Researcher: The target is a bacterial DUF1499 domain-containing protein. What is the site like, for an 82-residue minibinder starting from these sequences?

Target: MVSSGSGAGVEGLGATENKLAPCPNSPNCVSTQSEAKRHAMEPLPYLQTREASKERILSILKGMRRMEIVTLTESTIHVKFRTALWKFVDDVEFLFDDRTRAVHFRSASRVGYYDFGLNRRRMKEISEKYLEAVEN

Starting binder: QGLSLEEALAKAAEIIMKRIDDEDTQEFLAEMGRIIKQDPDGAEKIYKLLEKIFEKNPDNPELQEALAIVRQRYEEQRKANQ

The two are predicted to dock like this:
């Protein structure tokens, strides 16, 4: 039983709700909070604490190319990735939900329609690296 | 059959993204996907890129099949748009 369930924050992406923005109809978005199969991905489990989980995510992100941190709060991370040639922006947002002890995320391109699976691949890479820490 | 040229290009690009380790190539291909609906020459530009990637990977039957479908749809669309 999680004894610190009261850690449900009022933090989030500008709201008191514990939600990430929904994905648009385009295929260039993935989210752990989407029920649509083409967008859906599995949330990640916490490590021992929210802080440990957040630090692990940040460590992975800081090793990735063309990453810039946009905002950090106690319960959220928002970064953006820029493409090399045209400087298109993908937003990657994490929401740390103390109530379920789950790390939720959304990765979405700001412009265009197709990303040819890049947002999903990015989040699969991050997830795989994160889960190595869970096993260790 | 039934796939538009744009949809066929997208499927082929996703197969290539899965097969290629090179992050720069992956990102460049994904960049081209963002302009496909906005650039009137976008489909042709992506098709030419996919052909160059195929030339470097000629022994991949899944990619060969995907590109054959794209070529067929490209020709069909050109004839329809005469």
């Amino acid at each position: 039983m999680v004894s610190s369930g009261s850690g449900a924050g009022v933090e989030g992406l500008g709201a008191t709700e514990n939600k990430l923005a929904p994905c648009p109809n385009s295929p260039n978005c993935v989210s752990t909070q989407s029920e649509a199969k083409r967008h859906a991905m599995e949330p990640l489990p916490y490590l021992q604490t929210r802080e440990a989980s957040k630090e692990r995510i940040l460590s992975i992100l800081k090793g990735m190319r063309r990453m810039e941190i946009v905002t950090l709060t106690e319960s959220t991370i928002h970064v953006k990735f820029r493409t090399a040639l045209w400087k298109f922006v993908d937003d990657v947002e994490f929401l740390f939900d103390d109530r379920t002890r789950a790390v939720h995320f959304r990765s979405a391109s700001r412009v265009g329609y197709y990303d040819f699976g890049l947002n999903r691949r990015r989040m699969k890479e991050i997830s795989e690296k994160y889960l190595e820490a869970v096993e260790n | 059959q039934g796939l538009s040229l744009e949809e066929a290009l997208a499927k082929a690009a996703e197969i290539i993204m899965k097969r290629i380790d090179d992050e720069d190539t992956q990102e460049f291909l994904a960049e081209m996907g963002r302009i496909i609906k906005q650039d009137p020459d976008g489909a042709e530009k992506i098709y030419k890129l996919l052909e160059k990637i195929f030339e470097k990977n000629p022994d991949n039957p899944e990619l060969q099949e995907a590109l054959a479908i794209v070529r067929q749809r490209y020709e069909e669309q050109r004839k329809a748009n005469q």

Modeller: It is mostly loops. One carries the target's aromatic Y113, Y114 and F116, followed by helical L118 and R121. Nearby lie T83, L85, W86 and F88, and the basic pair R65 and R66. All structures and outcomes here are computed, not measured.

Researcher: Each candidate is compared with the incumbent, the best design so far. What does A13→M do in binder helix 1?

Modeller: The predicted effect is negative. Alanine rests against target F116, and with methionine the binder cannot be placed reliably. The longer side chain may lack room.

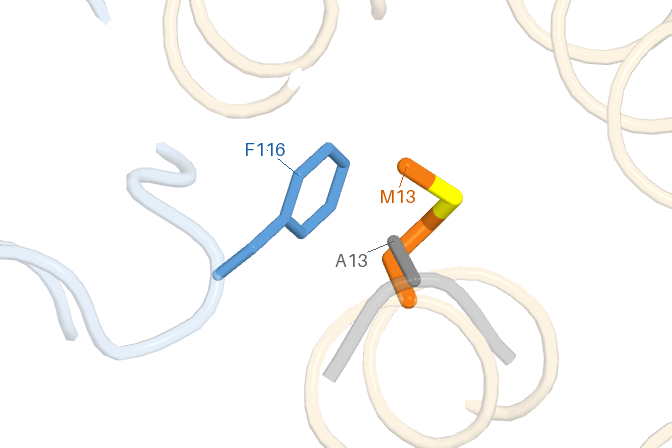
A13→M beside target F116, with the old side chain gray, the new one orange and target residues blue. These views use one predicted model apiece and draw its polar contacts as dashes; the text counts only contacts that most of the models share.

Researcher: And M17→F, a turn further along?

Modeller: Predicted binding is much weaker. Methionine contacts target F116 and L118 while its backbone hydrogen-bonds to R121. The variant has no dependable pose, perhaps because a rigid ring cannot follow methionine's flexible path.

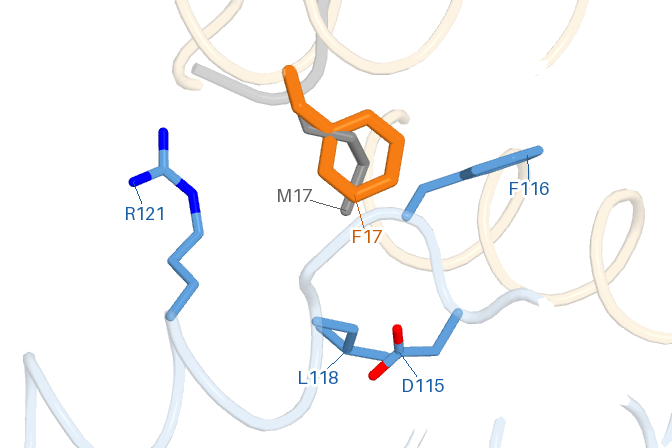
M17→F with target D115, F116, L118 and R121.

Researcher: What about A13→D?

Modeller: It is predicted to be strongly deleterious, and the docking becomes uncertain. Replacing the methyl against target F116 with a carboxylate probably buries an unpartnered charge.

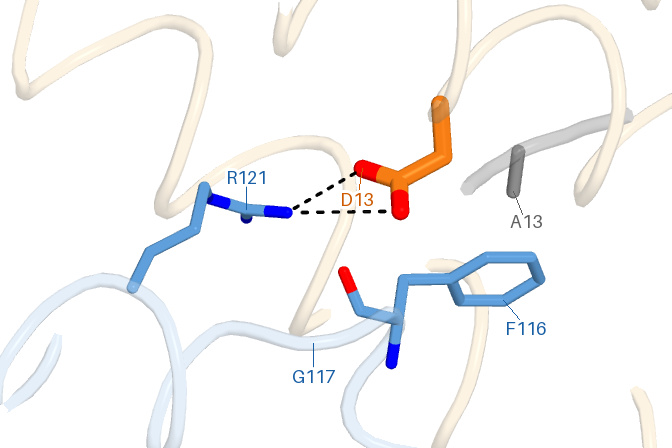
A13→D with target F116, G117 and R121.

Researcher: How does K37→L fare in helix 2?

Modeller: The predicted effect is sharply negative. Lysine lies against target Y113, whereas leucine yields no trustworthy complex. That tyrosine may prefer a long, positively charged neighbour.

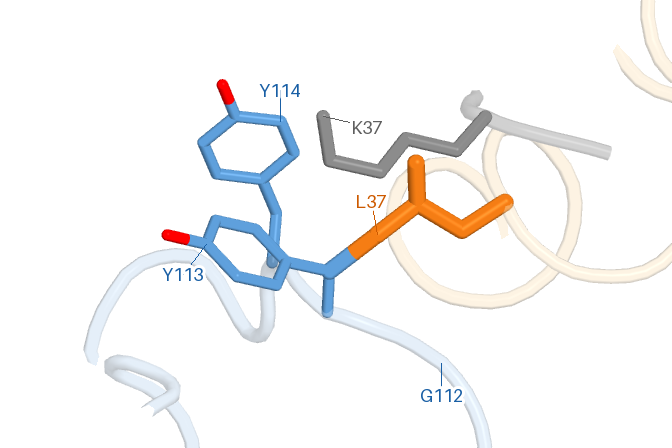
K37→L with target G112, Y113 and Y114.

Researcher: And G33→I, in the same helix?

Modeller: Predicted binding weakens greatly. Glycine only grazes target Y114 and F116, and isoleucine leaves the pose unresolved. What looks like a gap may be space those rings need.

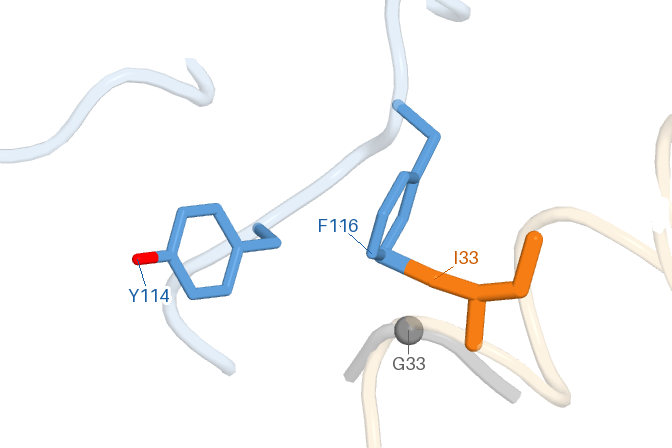
G33→I with target Y114 and F116.

Researcher: What happens with E14→D in helix 1 and E31→R in helix 2?

Modeller: Together they are predicted to be highly deleterious. Binder E14 leans on target F116, while E31 hydrogen-bonds to T83 and the backbone of L85 and W86. Arginine cannot accept those backbone bonds, but with two mutations and no credible pose, the cause stays open.

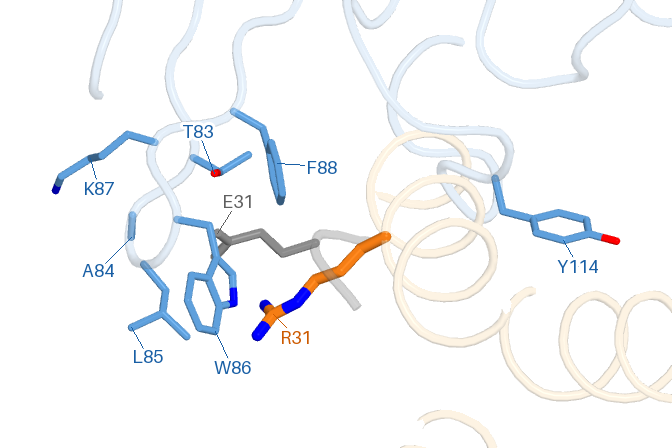
E31→R, laid onto the earlier design's pose, with target T83 through F88 and Y114.

Researcher: And A10→E in helix 1, with K37→L?

Modeller: Predicted binding is far weaker, with no settled arrangement. Binder A10 nestles against target Y114 and F116, where a charge could be awkward. However, K37→L is already very damaging alone, so this says little about glutamate.

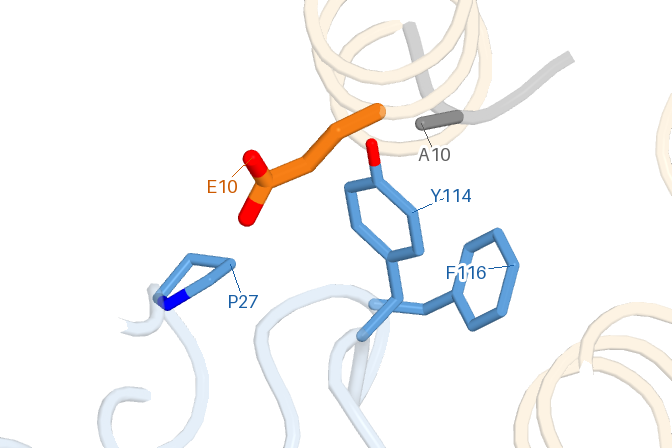
A10→E with target P27, Y114 and F116.

Researcher: What about I35→R and K37→R, both in helix 2?

Modeller: The predicted effect is positive, and this candidate becomes the incumbent. Binder position 35 still touches target F88, and 37 still touches Y113. Arginine's flat, charged tip can stack on aromatic rings, which may help, though neither mutation can be credited separately.

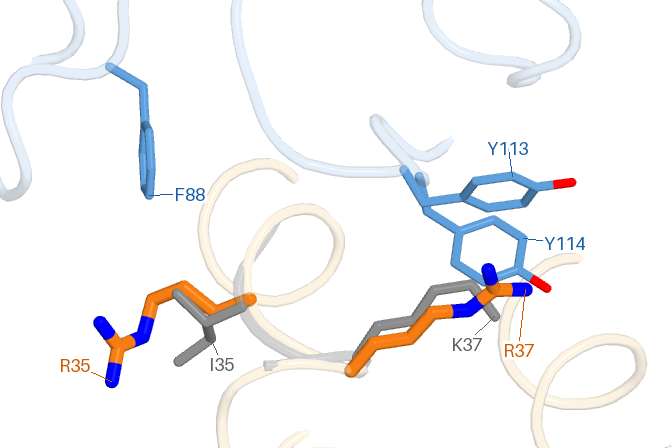
I35→R and K37→R with target F88, Y113 and Y114.

Researcher: What does M17→F do on this background?

Modeller: It is again predicted to be strongly deleterious. Methionine's contacts with target F116, L118 and R121 give way to an uncertain pose, suggesting that being hydrophobic is not enough here.

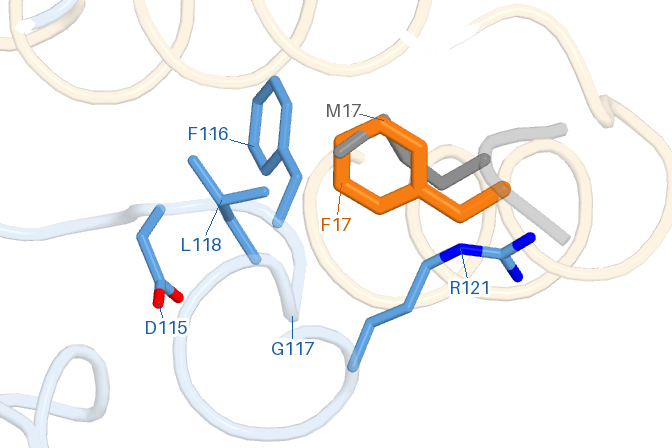
M17→F with target D115 through L118 and R121.

Researcher: And A13→V?

Modeller: Predicted binding is much weaker, and no reliable placement emerges. Methionine, aspartate and valine all outsize alanine, so tight space against target F116 is a plausible common cause.

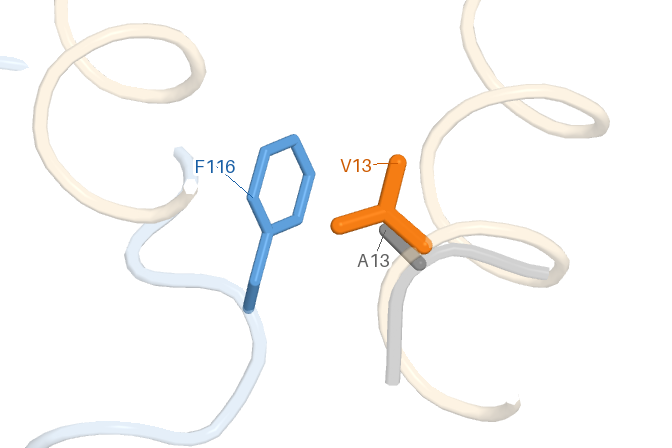
A13→V beside target F116.

Researcher: How about E31→D in helix 2?

Modeller: The predicted effect is strongly positive, making this the incumbent. Aspartate keeps the hydrogen bond to target T83 and contact with W86 and F88, but gives up L85 and the bond to W86's backbone. Elsewhere, binder K18 and I20 gain backbone hydrogen bonds to target R121, and E27 reaches T83. The shorter acid may let the whole binder seat better.

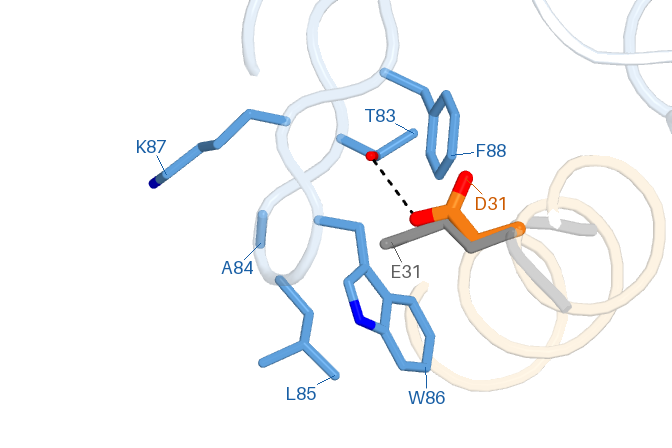
E31→D with target T83 through F88.

Researcher: And its neighbour, A30→V?

Modeller: That is predicted to be very deleterious. Valine touches target D115 and L118 just as alanine does, but binder M17 loses F116 and L118, and K18 loses its bond to R121. The added bulk seems to push helix 1 away.

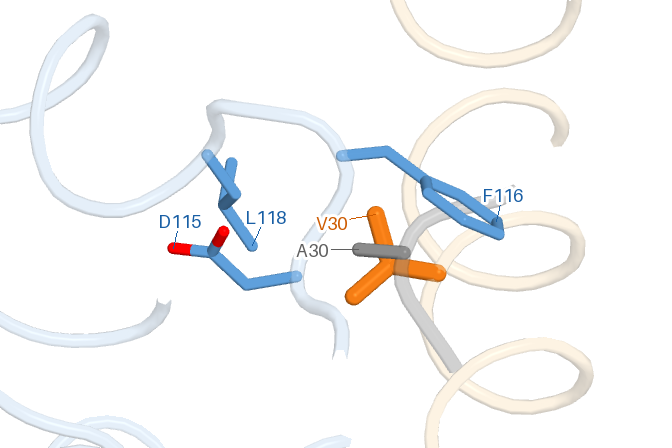
A30→V with target D115, F116 and L118.

Researcher: What comes of E14→K with R37→L?

Modeller: Predicted binding drops steeply. Binder position 14 lets go of target F116, and 37 moves from Y113 to Y114 and F116. Binder D31 gains backbone partners in target L85 and W86, but E6 loses its hydrogen bond to Y114, and M17 loses L118 and R121. This looks like a shifted pose, to which either mutation could contribute.

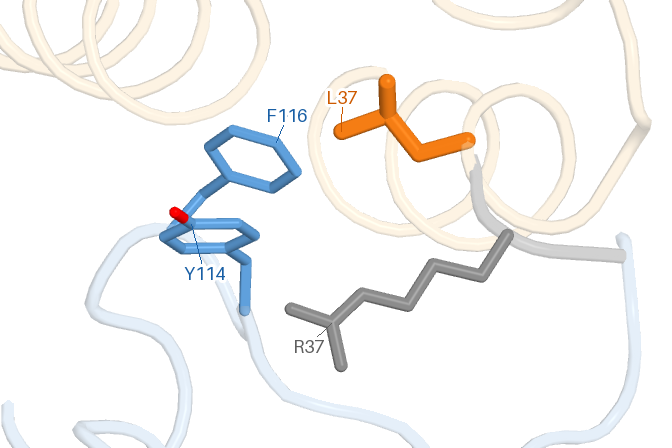
R37→L with target Y114 and F116, the old binder laid onto the new pose.

Researcher: And I16→F in helix 1?

Modeller: It is predicted to be beneficial and joins the incumbent. Neither side chain makes lasting contact with the target, and binder K18 even loses its bond to target R121, so the contacts don't explain the gain. Better packing within the binder is one possibility.

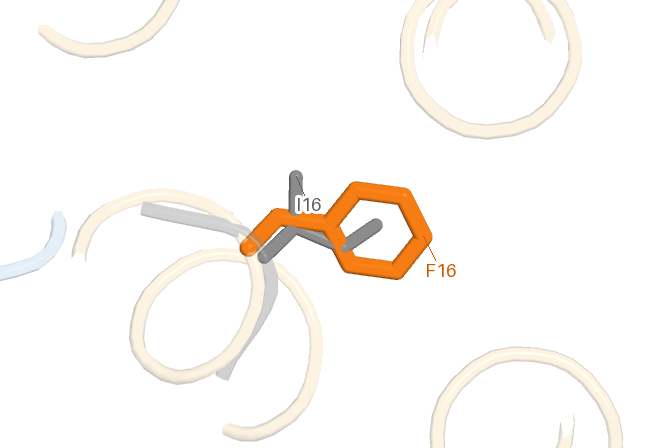
I16→F, with no target residue close enough to be drawn.

Researcher: What about A13→F with R35→L?

Modeller: The pair has a large negative predicted effect. Both keep their target partners, F116 for position 13 and W86 and F88 for 35. Yet binder M17 loses L118, M17 and I20 both lose R121, and binder E23 approaches the like-charged target E125. Crowding at 13 would fit the earlier candidates, although leucine may share the blame.

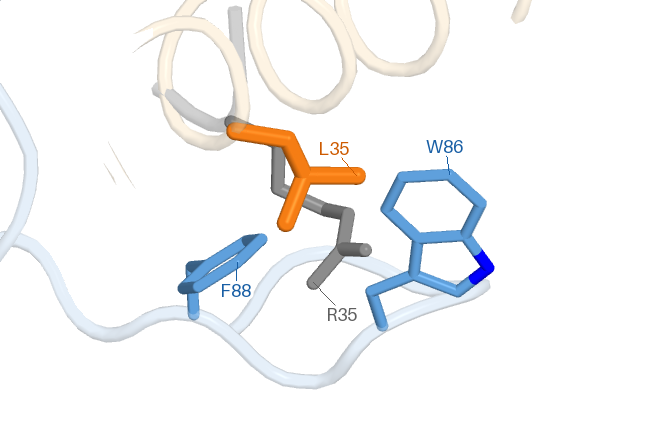
R35→L with target W86 and F88.

Researcher: And R19→I in helix 1, with E27→L in helix 2?

Modeller: Predicted binding is weaker. Binder position 19 only brushes target R121 either way. At 27, a salt bridge to target R66 and contact with T83 become plain packing against R66 and L118. Losing the charge pair is a likely cause, though it is not isolated.

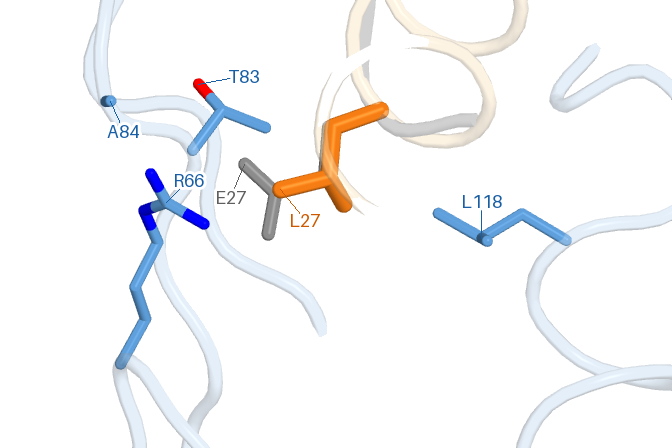
E27→L with target R66, T83, A84 and L118.

Researcher: How does R37→Q compare?

Modeller: It is predicted to be severely deleterious. Glutamine trades arginine's packing on target Y113 for packing on Y114 and hydrogen bonds to both tyrosines' backbones. Other contacts appear, but binder A10 loses target F116, and M17 loses L118 and R121. Like leucine, this shorter, neutral residue may favor a poorer seating.

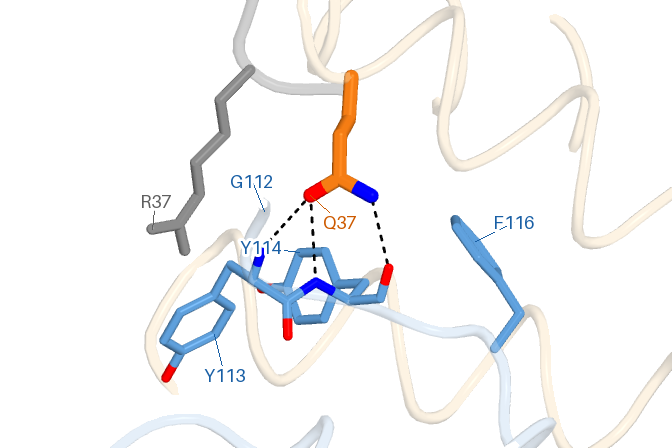
R37→Q with target G112, Y113, Y114 and F116.

Researcher: And D24→Y with L29→F, in helix 2?

Modeller: Predicted binding is far weaker. Tyrosine forfeits aspartate's salt bridges to target R65 and R66, while phenylalanine hardly reaches target F116, which leucine sits against. Binder M17, E23 and F28 also lose contacts. Lost charge pairing and added bulk could both matter.

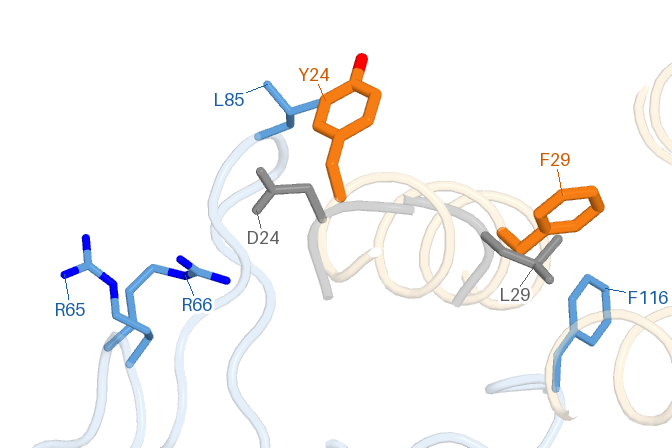
D24→Y and L29→F with target R65, R66, L85 and F116.

Researcher: Which design is best overall?

Modeller: The one carrying I16→F, E31→D, I35→R and K37→R. Its predicted binding is much stronger than the starting binder's, and its interface is modelled with confidence.

Final binder: QGLSLEEALAKAAEIFMKRIDDEDTQEFLADMGRRIRQDPDGAEKIYKLLEKIFEKNPDNPELQEALAIVRQRYEEQRKANQ

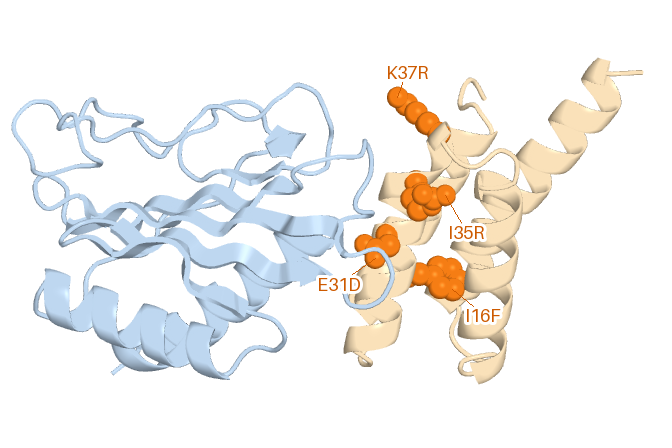
The final complex, with the target pale blue, the binder pale orange and side chains that differ from the start as orange spheres.

Researcher: So what does this target want from a binder?

Modeller: The predictions favor a snug, largely nonpolar cradle for target Y114, F116 and L118. That means small binder residues at A10, A13, A30 and G33, and flexible M17, with the backbones of M17 and I20 bonding to target R121.

Around it, they favor acids at binder 23, 24 and 27 facing target R65 and R66, and a short aspartate at 31 for T83. Binder R34 pairs with target D90 and S109 throughout, though no candidate varies it. Arginines at binder 35 and 37 are favored together, against target W86, F88 and Y113, as is phenylalanine at 16, away from the interface.

They argue against enlarging binder 13, 30 or 33, putting phenylalanine at 17, or placing a shorter, neutral residue at 37. Less certainly, they discourage removing the acids at 24 and 27. New contacts deserve caution when they cost binder M17 its hold on target L118 and R121.